A minibinder against a mycobacterial acyl-CoA thioesterase

The starting design was an 88-residue minibinder that laid a sheet of strands against a helix near the C-terminus of its target, an acyl-CoA thioesterase from Mycobacteriaceae. All structures and outcomes described here are model-based predictions, untested by experiment.

Target sequence: MTHGNTGTHRSDVADFVVTRSVSTRWADIDLFGHMTASVYGQLFDTAINGWLVQEAGYEPERAGIIGVVAHYECDYHREVRFPEALTVGLRVDSIGRTSVTYHAALFGAAGPDGQPRHLAAEARWVHVYIDRLRRRPVEIPSELRAFLELTGDRR

Starting design: MRRRSVSDRPKNDDILDVEIEFEEDEEELIERFKNKIHKFRVKVKLSDGRVVEATAWALYNPRTNILRVAFVIPAEGISPAVADFKFR

A model of the two together, with the target as the first chain:
């Protein structure tokens, strides 16, 4: 586990144009006062879908084409505490015909004396878009694809 | 403010120029789109000379000082396109 930018290839919150606030919950804390590993996936899922719903106009309850999780990987770097204000940095790494791959990073609260937020966890997260009724992969809708292009380029 | 950019996405050869008329100045646009994406309407000049309205989203990147606009024109069957507007 590392803190700060000692290795030069750790994610930094400043690397992300899109950030989302998430919170620790009392129910997520184990007997030792730490967030359990499974909760990190829930936080990423919440941040990604919240972004789509609130900013892309995605309406999963009504959409004929929905994104489902096909795969994700998560690396755990540092524990977080309750209560702690967390930030998820979110970036679209690639957009395929039917799939979207996100890079998402969870950062802890800012440290005292201006210390940078530490990286708690990060994930590679894959959605595949499917026809809701037929449950088959389909092309990502054009408006959603346009929205996703806003953050996906290293330009 | 009126800005002109060329789409820099290789998948959309039908659009040579994008002209967008903003009611806000640059400082207001930065505040509006910093870390926040908004849907709005734009006028896009097509390669055949027609000007059509499109649905767009925008995001400002403070590290590059670029406002990125992504848009679609469903009636024309045009793939999503991106235009970048450098500020200052």
């Amino acid at each position: 586990m590392t803190h700060g930018n000692t290795g030069t290839h750790r994610s930094d919150v400043a690397d992300f144009v899109v950030t989302r606030s998430v919170s620790t919950r009392w129910a997520d804390i184990d007997l030792f006062g730490h967030m359990t590993a499974s909760v990190y996936g829930q936080l990423f899922d919440t941040a990604i879908n919240g972004w789509l719903v609130q900013e892309a106009g995605y309406e999963p309850e009504r959409a004929g084409i929905i994104g489902v999780v096909a795969h994700y990987e998560c690396d755990y770097h540092r524990e977080v505490r309750f209560p702690e204000a967390l930030t998820v940095g979110l970036r679209v790494d690639s957009i395929g015909r039917t799939s979207v791959t996100y890079h998402a990073a969870l950062f802890g609260a800012a440290g005292p004396d201006g210390q940078p937020r530490h990286l708690a966890a990060e994930a590679r997260w894959v959605h595949v878009y499917i026809d809701r009724l037929r449950r088959r992969p389909v092309e990502i809708p054009s408006e959603l694809r346009a929205f996703l292009e806003l953050t996906g380029d290293r330009r | 403010m009126r800005r002109r950019s060329v789409s820099d996405r290789p998948k959309n050869d039908d659009i040579l120029d994008v002209e967008i008329e903003f009611e806000e100045d640059e400082e207001e646009l930065i505040e509006r789109f910093k870390n926040k994406i908004h849907k709005f309407r734009v006028k896009v000049k097509l390669s055949d000379g027609r000007v059509v309205e499109a649905t767009a989203w925008a995001l400002y990147n403070p590290r590059t000082n670029i406002l990125r606009v992504a848009f679609v024109i469903p009636a024309e069957g045009i793939s999503p396109a991106v235009a970048d507007f450098k500020f200052r």

Binder W57, on strand 4, rested against E143, A146, F147 and L150 of the target helix. Binder I37, R68, A70, V72, P80 and V82 lined the same helix, while L59 and N61 met target V17. Salt bridges joined binder R9, R63 and D84 to target E149, D15 and R155, respectively. Every replacement below was made in the binder, on the best design so far.

The first round combined A58M and R68Y, and predicted binding was judged far worse. Binder A58, on strand 4, had grazed target L150, and R68, on strand 5, had leaned on it. The variant could not be placed reliably. A rigid ring may have been a poor substitute for arginine's flexible chain, but the two effects could not be separated.

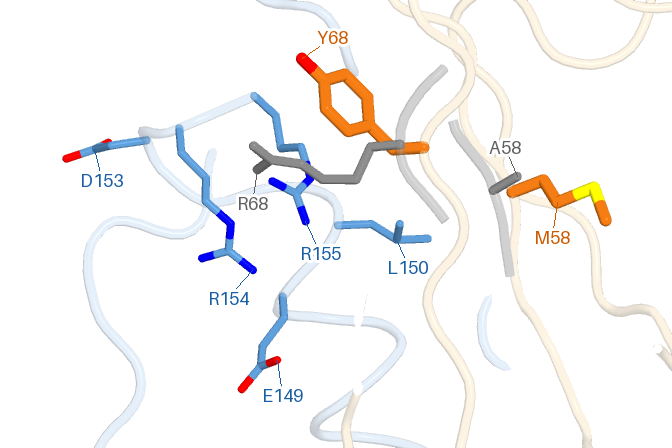
R68Y and A58M near target E149, L150, D153, R154 and R155, with old side chains gray, new ones orange and target residues blue. The close-ups each come from a single predicted structure, whose polar contacts are dashed; the text counts only contacts that most of the models share.

The next round made the loop replacements K11L and K36L, and the computed verdict was inconsequential. Neither lysine had held a steady contact. L11 made none either, and L36 met target E55, whose charge a leucine cannot complement.

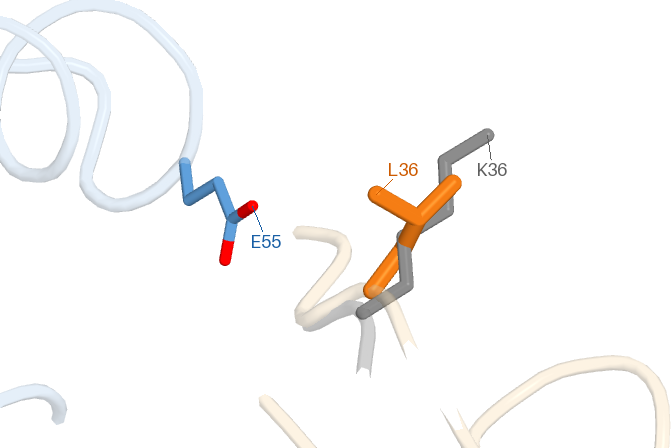
K36L beside target E55.

With R9H, A58L and L59A, predicted affinity probably stayed level. The pose shifted: binder A59 met target L150 instead of V17, L58 still grazed L150, and N35 formed backbone hydrogen bonds with target V17 and T19. These may have offset the loss of the salt bridges from binder positions 9 and 63. The variant was not kept.

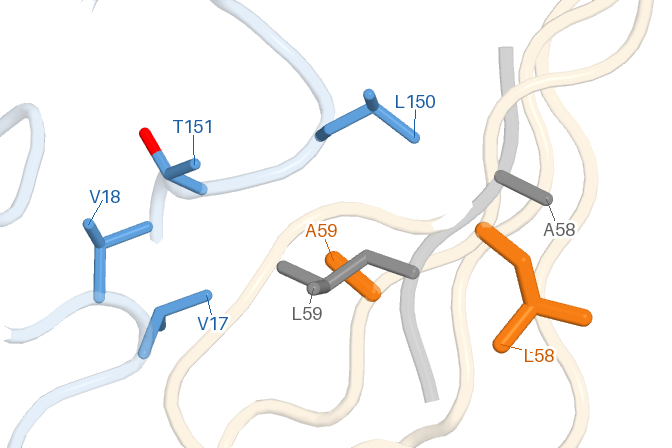
L59A and A58L near target V17, V18, L150 and T151.

After I37L, R68F and D84S, expected affinity was far lower. Binder I37 had reached target F147 and L150 from a loop, and D84, on strand 6, had paired with target R155. No dependable pose emerged to show which change mattered, although an aromatic ring at 68 had again accompanied a large loss.

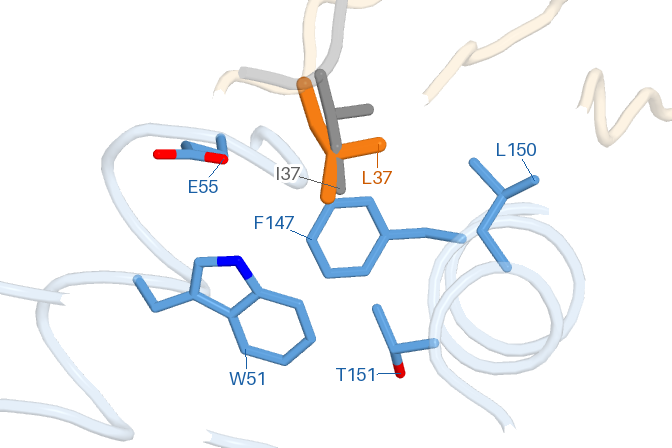
I37L near target W51, E55, F147, L150 and T151.

The variant with A58S, L59F and D84L was judged far worse in predicted binding, and its placement was uncertain. Phenylalanine may have been too bulky where binder L59 had met target V17. Leucine at 84 could not pair with target R155, and serine made position 58 polar, so the cause remained open.

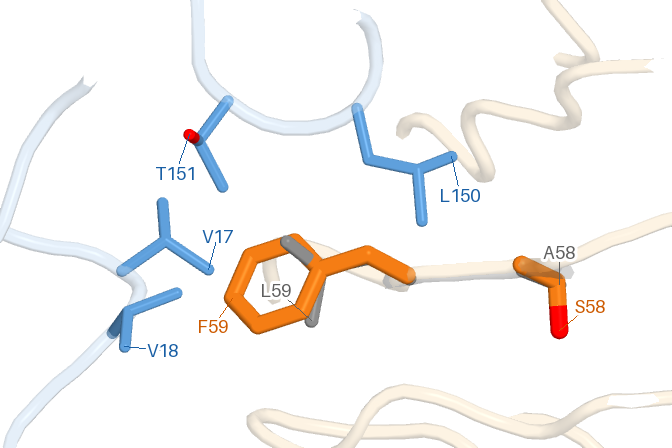
L59F and A58S, laid onto the earlier design's pose, near target V17, V18, L150 and T151.

For I37K with R68K, the computed verdict was detrimental. Both original side chains had lain against target L150, and the new contacts could not be established. Lysine brought charge toward a nonpolar patch at 37, and at 68 it kept the charge but lacked arginine's broad hydrogen-bonding tip. Either could have mattered.

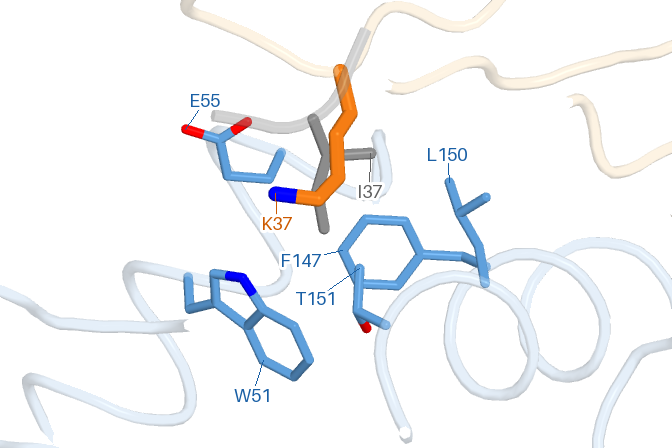
I37K near target W51, E55, F147, L150 and T151.

With N35Q and K39R, both in a loop, modelled affinity probably held steady. Q35 gave up a faint contact with target V17, while R39 formed a salt bridge with target E143, which the lysine had only brushed. Exposed charge pairs compete with water, which may explain why no gain appeared.

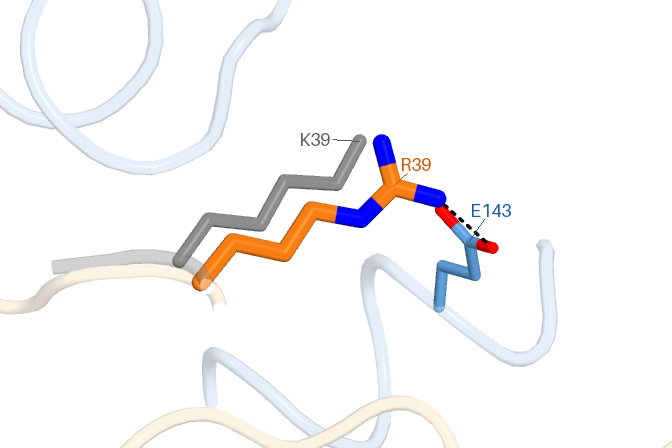
K39R beside target E143.

After D8G, R9E and Y60R, predicted affinity was lower. G8 lost a marginal contact with target R155, and E9 could not keep the salt bridge to the like-charged target E149. R60 skimmed target V17 as the tyrosine had, and binder P62 gained contact there. Since the bridge had been lost before without cost, its loss alone seemed an insufficient explanation.

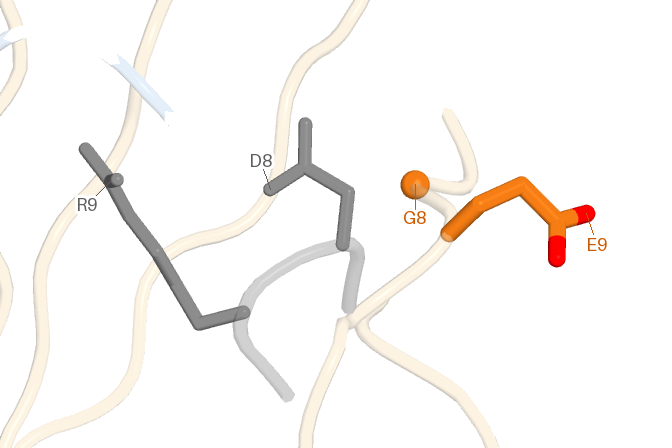
R9E and D8G, with the old binder laid onto the new pose and no target residue close enough to draw.

The R9K and V72A variant was judged equivalent in predicted binding. K9 also let go of target E149, reinforcing the impression that this bridge was dispensable. On strand 5, the smaller A72 still reached target S142 and E143.

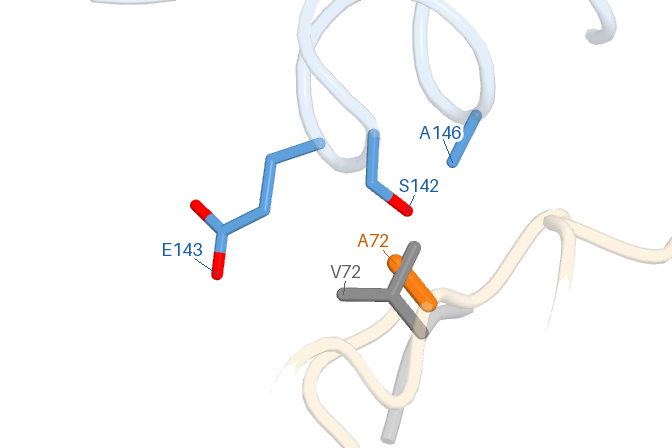
V72A near target S142, E143 and A146.

For F71Y with D84E, the modelled effect was negligible. Y71, on strand 5, remained at the fringe of target A146, and E84 lost the pairing with target R155. Binder R68 gained a hydrogen bond to the backbone of target L150, while R63 lost its links to target A14 and D15. These peripheral polar contacts appeared exchangeable.

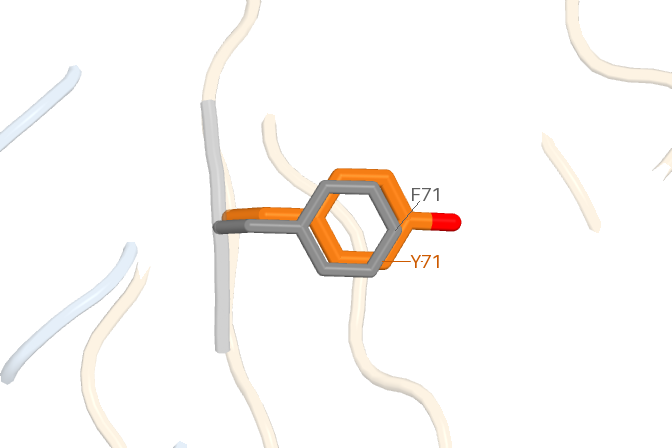
F71Y, with no target residue close enough to draw.

With N61D and F71L, computed affinity probably stayed where it was. D61 still met target V17, and L71 only grazed target A146. Binder R63 again lost its polar links, and R68 came near the like-charged target R154, without evident penalty. The starting design remained the best design so far.

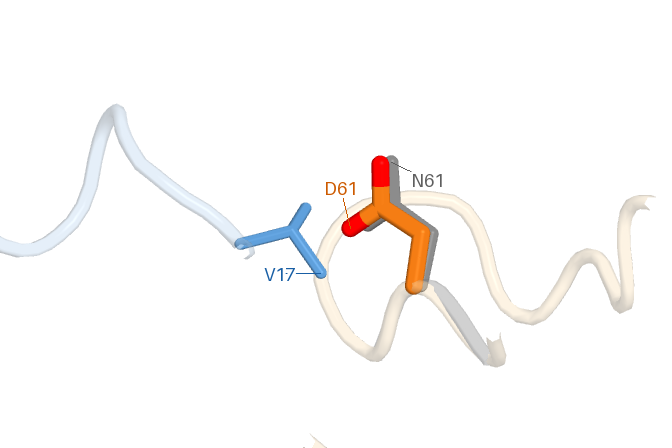
N61D beside target V17.

After W57F and F71M, predicted affinity was higher, and this became the best design so far. F57 kept tryptophan's contacts with target E143, A146, F147 and L150, while M71 had no steady partner. Binder T55 gained contact with target E143, and P80 lost target S142. The smaller ring may have seated better against the helix, though an indirect contribution from M71 could not be excluded.

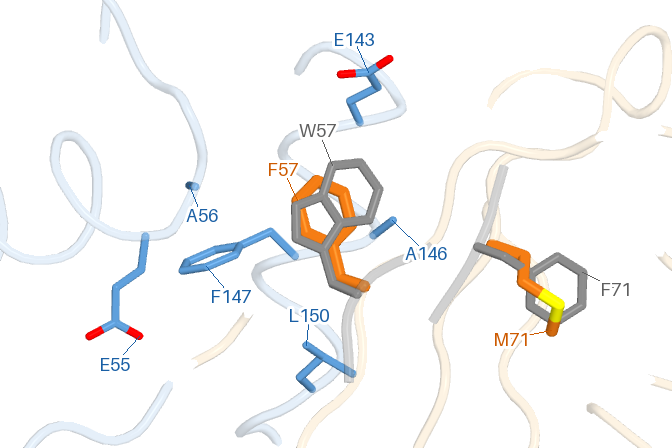
W57F and F71M near target E55, A56, E143, A146, F147 and L150.

The loop replacements N35R, K36R and P80V were judged better in predicted binding and were carried forward. R35 had no steady contact. R36 lay along target E55, as the lysine now did, and added a hydrogen bond to the backbone of target Q54. V80 kept target R145 and A146 and recovered S142. Either arginine's reach or valine's compact branching could have supplied the gain.

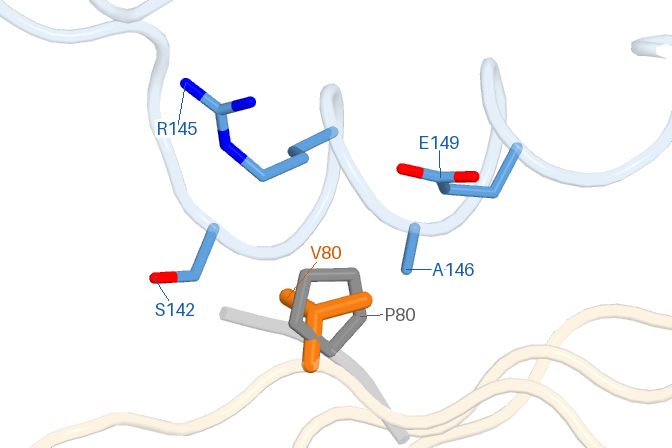
P80V near target S142, R145, A146 and E149.

For R63F, R68T and V72L, the computed verdict was unfavorable. F63 stayed against target A14 but lost the hydrogen bond there and the salt bridge to D15. T68 still met target L150 but lost arginine's hydrogen bond to the backbone of G152. L72 extended its contacts to target A146. As the polar links of R63 had been shed harmlessly before, the short side chain at 68 was a plausible, unproven cause.

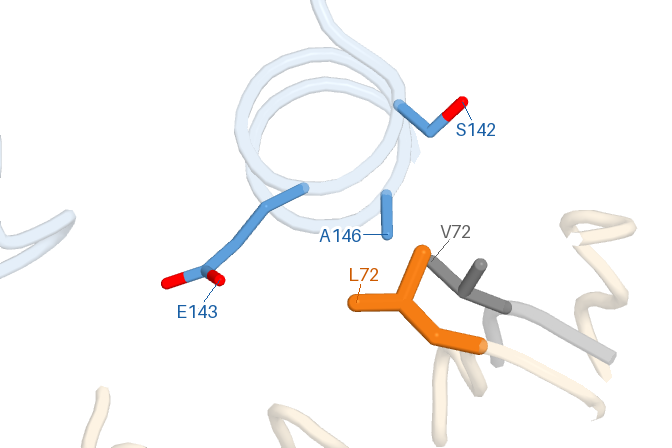
V72L near target S142, E143 and A146.

With D13W and A58F, expected affinity probably sank far below that of the best design so far. Binder loop position 13 stayed out of steady contact, and F58 only skimmed target L150, as alanine had. The contacts did not explain the loss; the large rings may have disturbed the binder's own fold.

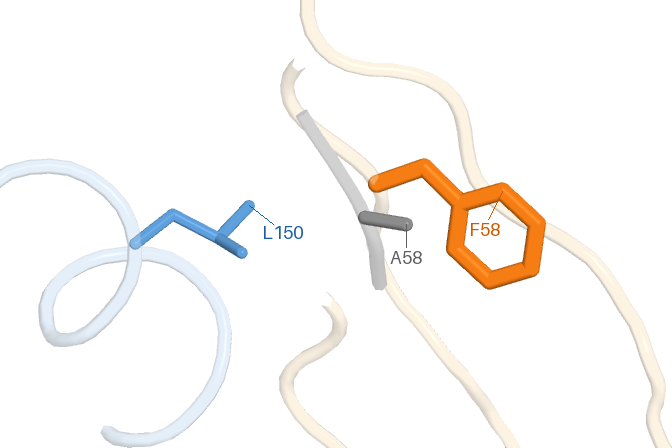
A58F beside target L150.

After T55R, M71F and V80M, modelled affinity was lower. Binder R55, on strand 4, turned a by then faint contact with target E143 into a salt bridge. F71 remained marginal at target A146, and M80 traded target S142 for E149. The new charge pair did not outweigh the combined cost, perhaps because long side chains fitted poorly beside the helix.

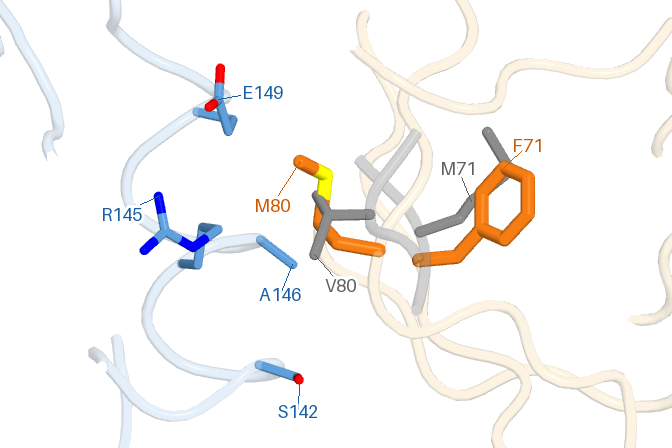
V80M and M71F near target S142, R145, A146 and E149.

The R36N, L59Y and V69W variant was judged far worse in predicted binding. N36 lost the hydrogen bond to target Q54. Y59 kept leucine's contacts with target V17 and L150, and W69, on strand 5, only grazed L150. Elsewhere, binder I37, F57 and R68 lost contact with target W51, L150 and G152, respectively, suggesting that the added bulk had unsettled the sheet.

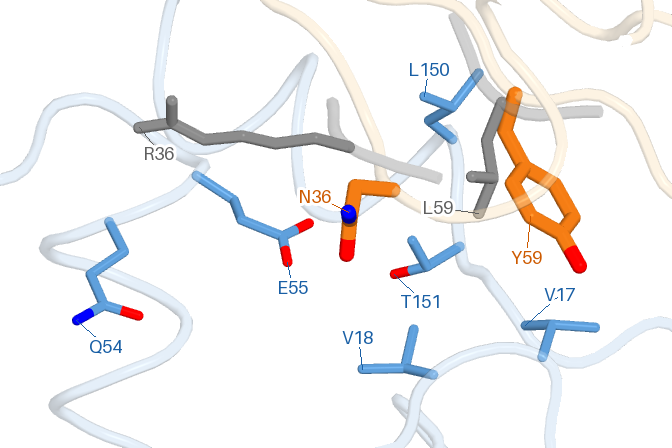
L59Y and R36N near target V17, V18, Q54, E55, L150 and T151.

For I37S with T55V, the computed verdict was beneficial, and both were kept. S37 retained a backbone hydrogen bond to target E55 but gave up isoleucine's contacts with target W51, F147 and L150, and binder A70 also lost L150. Binder V55 settled against target E143, which threonine had only brushed. Valine suits a strand and may have fitted the glutamate's carbon chain, but the contacts only partly explained the gain.

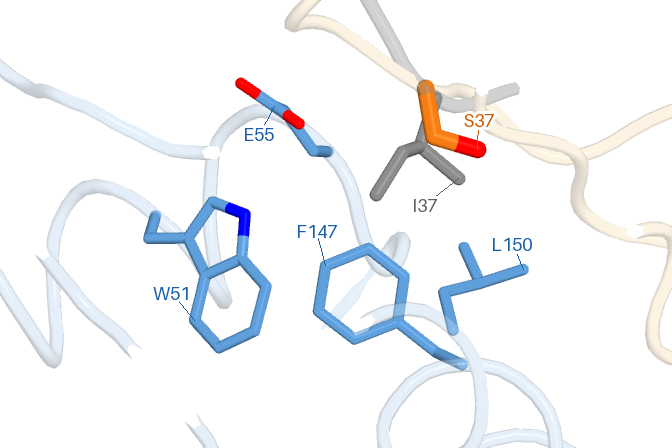
I37S near target W51, E55, F147 and L150.

This variant was the best overall. It carried N35R, K36R, I37S, T55V, W57F, F71M and P80V, had a confidently modelled interface, and was predicted to bind far better than the start.

Final design: MRRRSVSDRPKNDDILDVEIEFEEDEEELIERFKRRSHKFRVKVKLSDGRVVEAVAFALYNPRTNILRVAMVIPAEGISVAVADFKFR

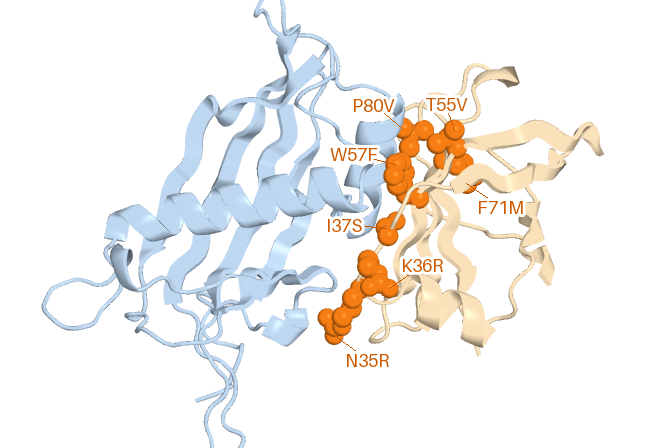
The final complex, with the target pale blue, the binder pale orange and side chains that differ from the start shown as orange spheres.

Taken together, the predictions favored a close-fitting, largely nonpolar sheet against the target helix from S142 to L150. Binder F57 formed its center, meeting target A56, E143, A146, F147 and L150. Compact side chains surrounded it at V55, A70, V72, V80 and V82, and L59 spanned target V17 and L150. Arginine was favored at binder 68, where it lay along target L150 and hydrogen-bonded to the backbone of E149 and G152; every variant that replaced it fared worse, though always with other changes present. Binder R36 and a small S37 held the edge at target E55.

The predictions gave less weight to salt bridges. Those from binder K39 to target E143 and R63 to target D15 were present in the final design, but peripheral bridges came and went without a matching change in outcome. They argued against aromatic replacements at binder 58, 59, 68 and 69, and against long side chains at 55 and 80. Because replacements always came in groups, these preferences described combinations more securely than single residues.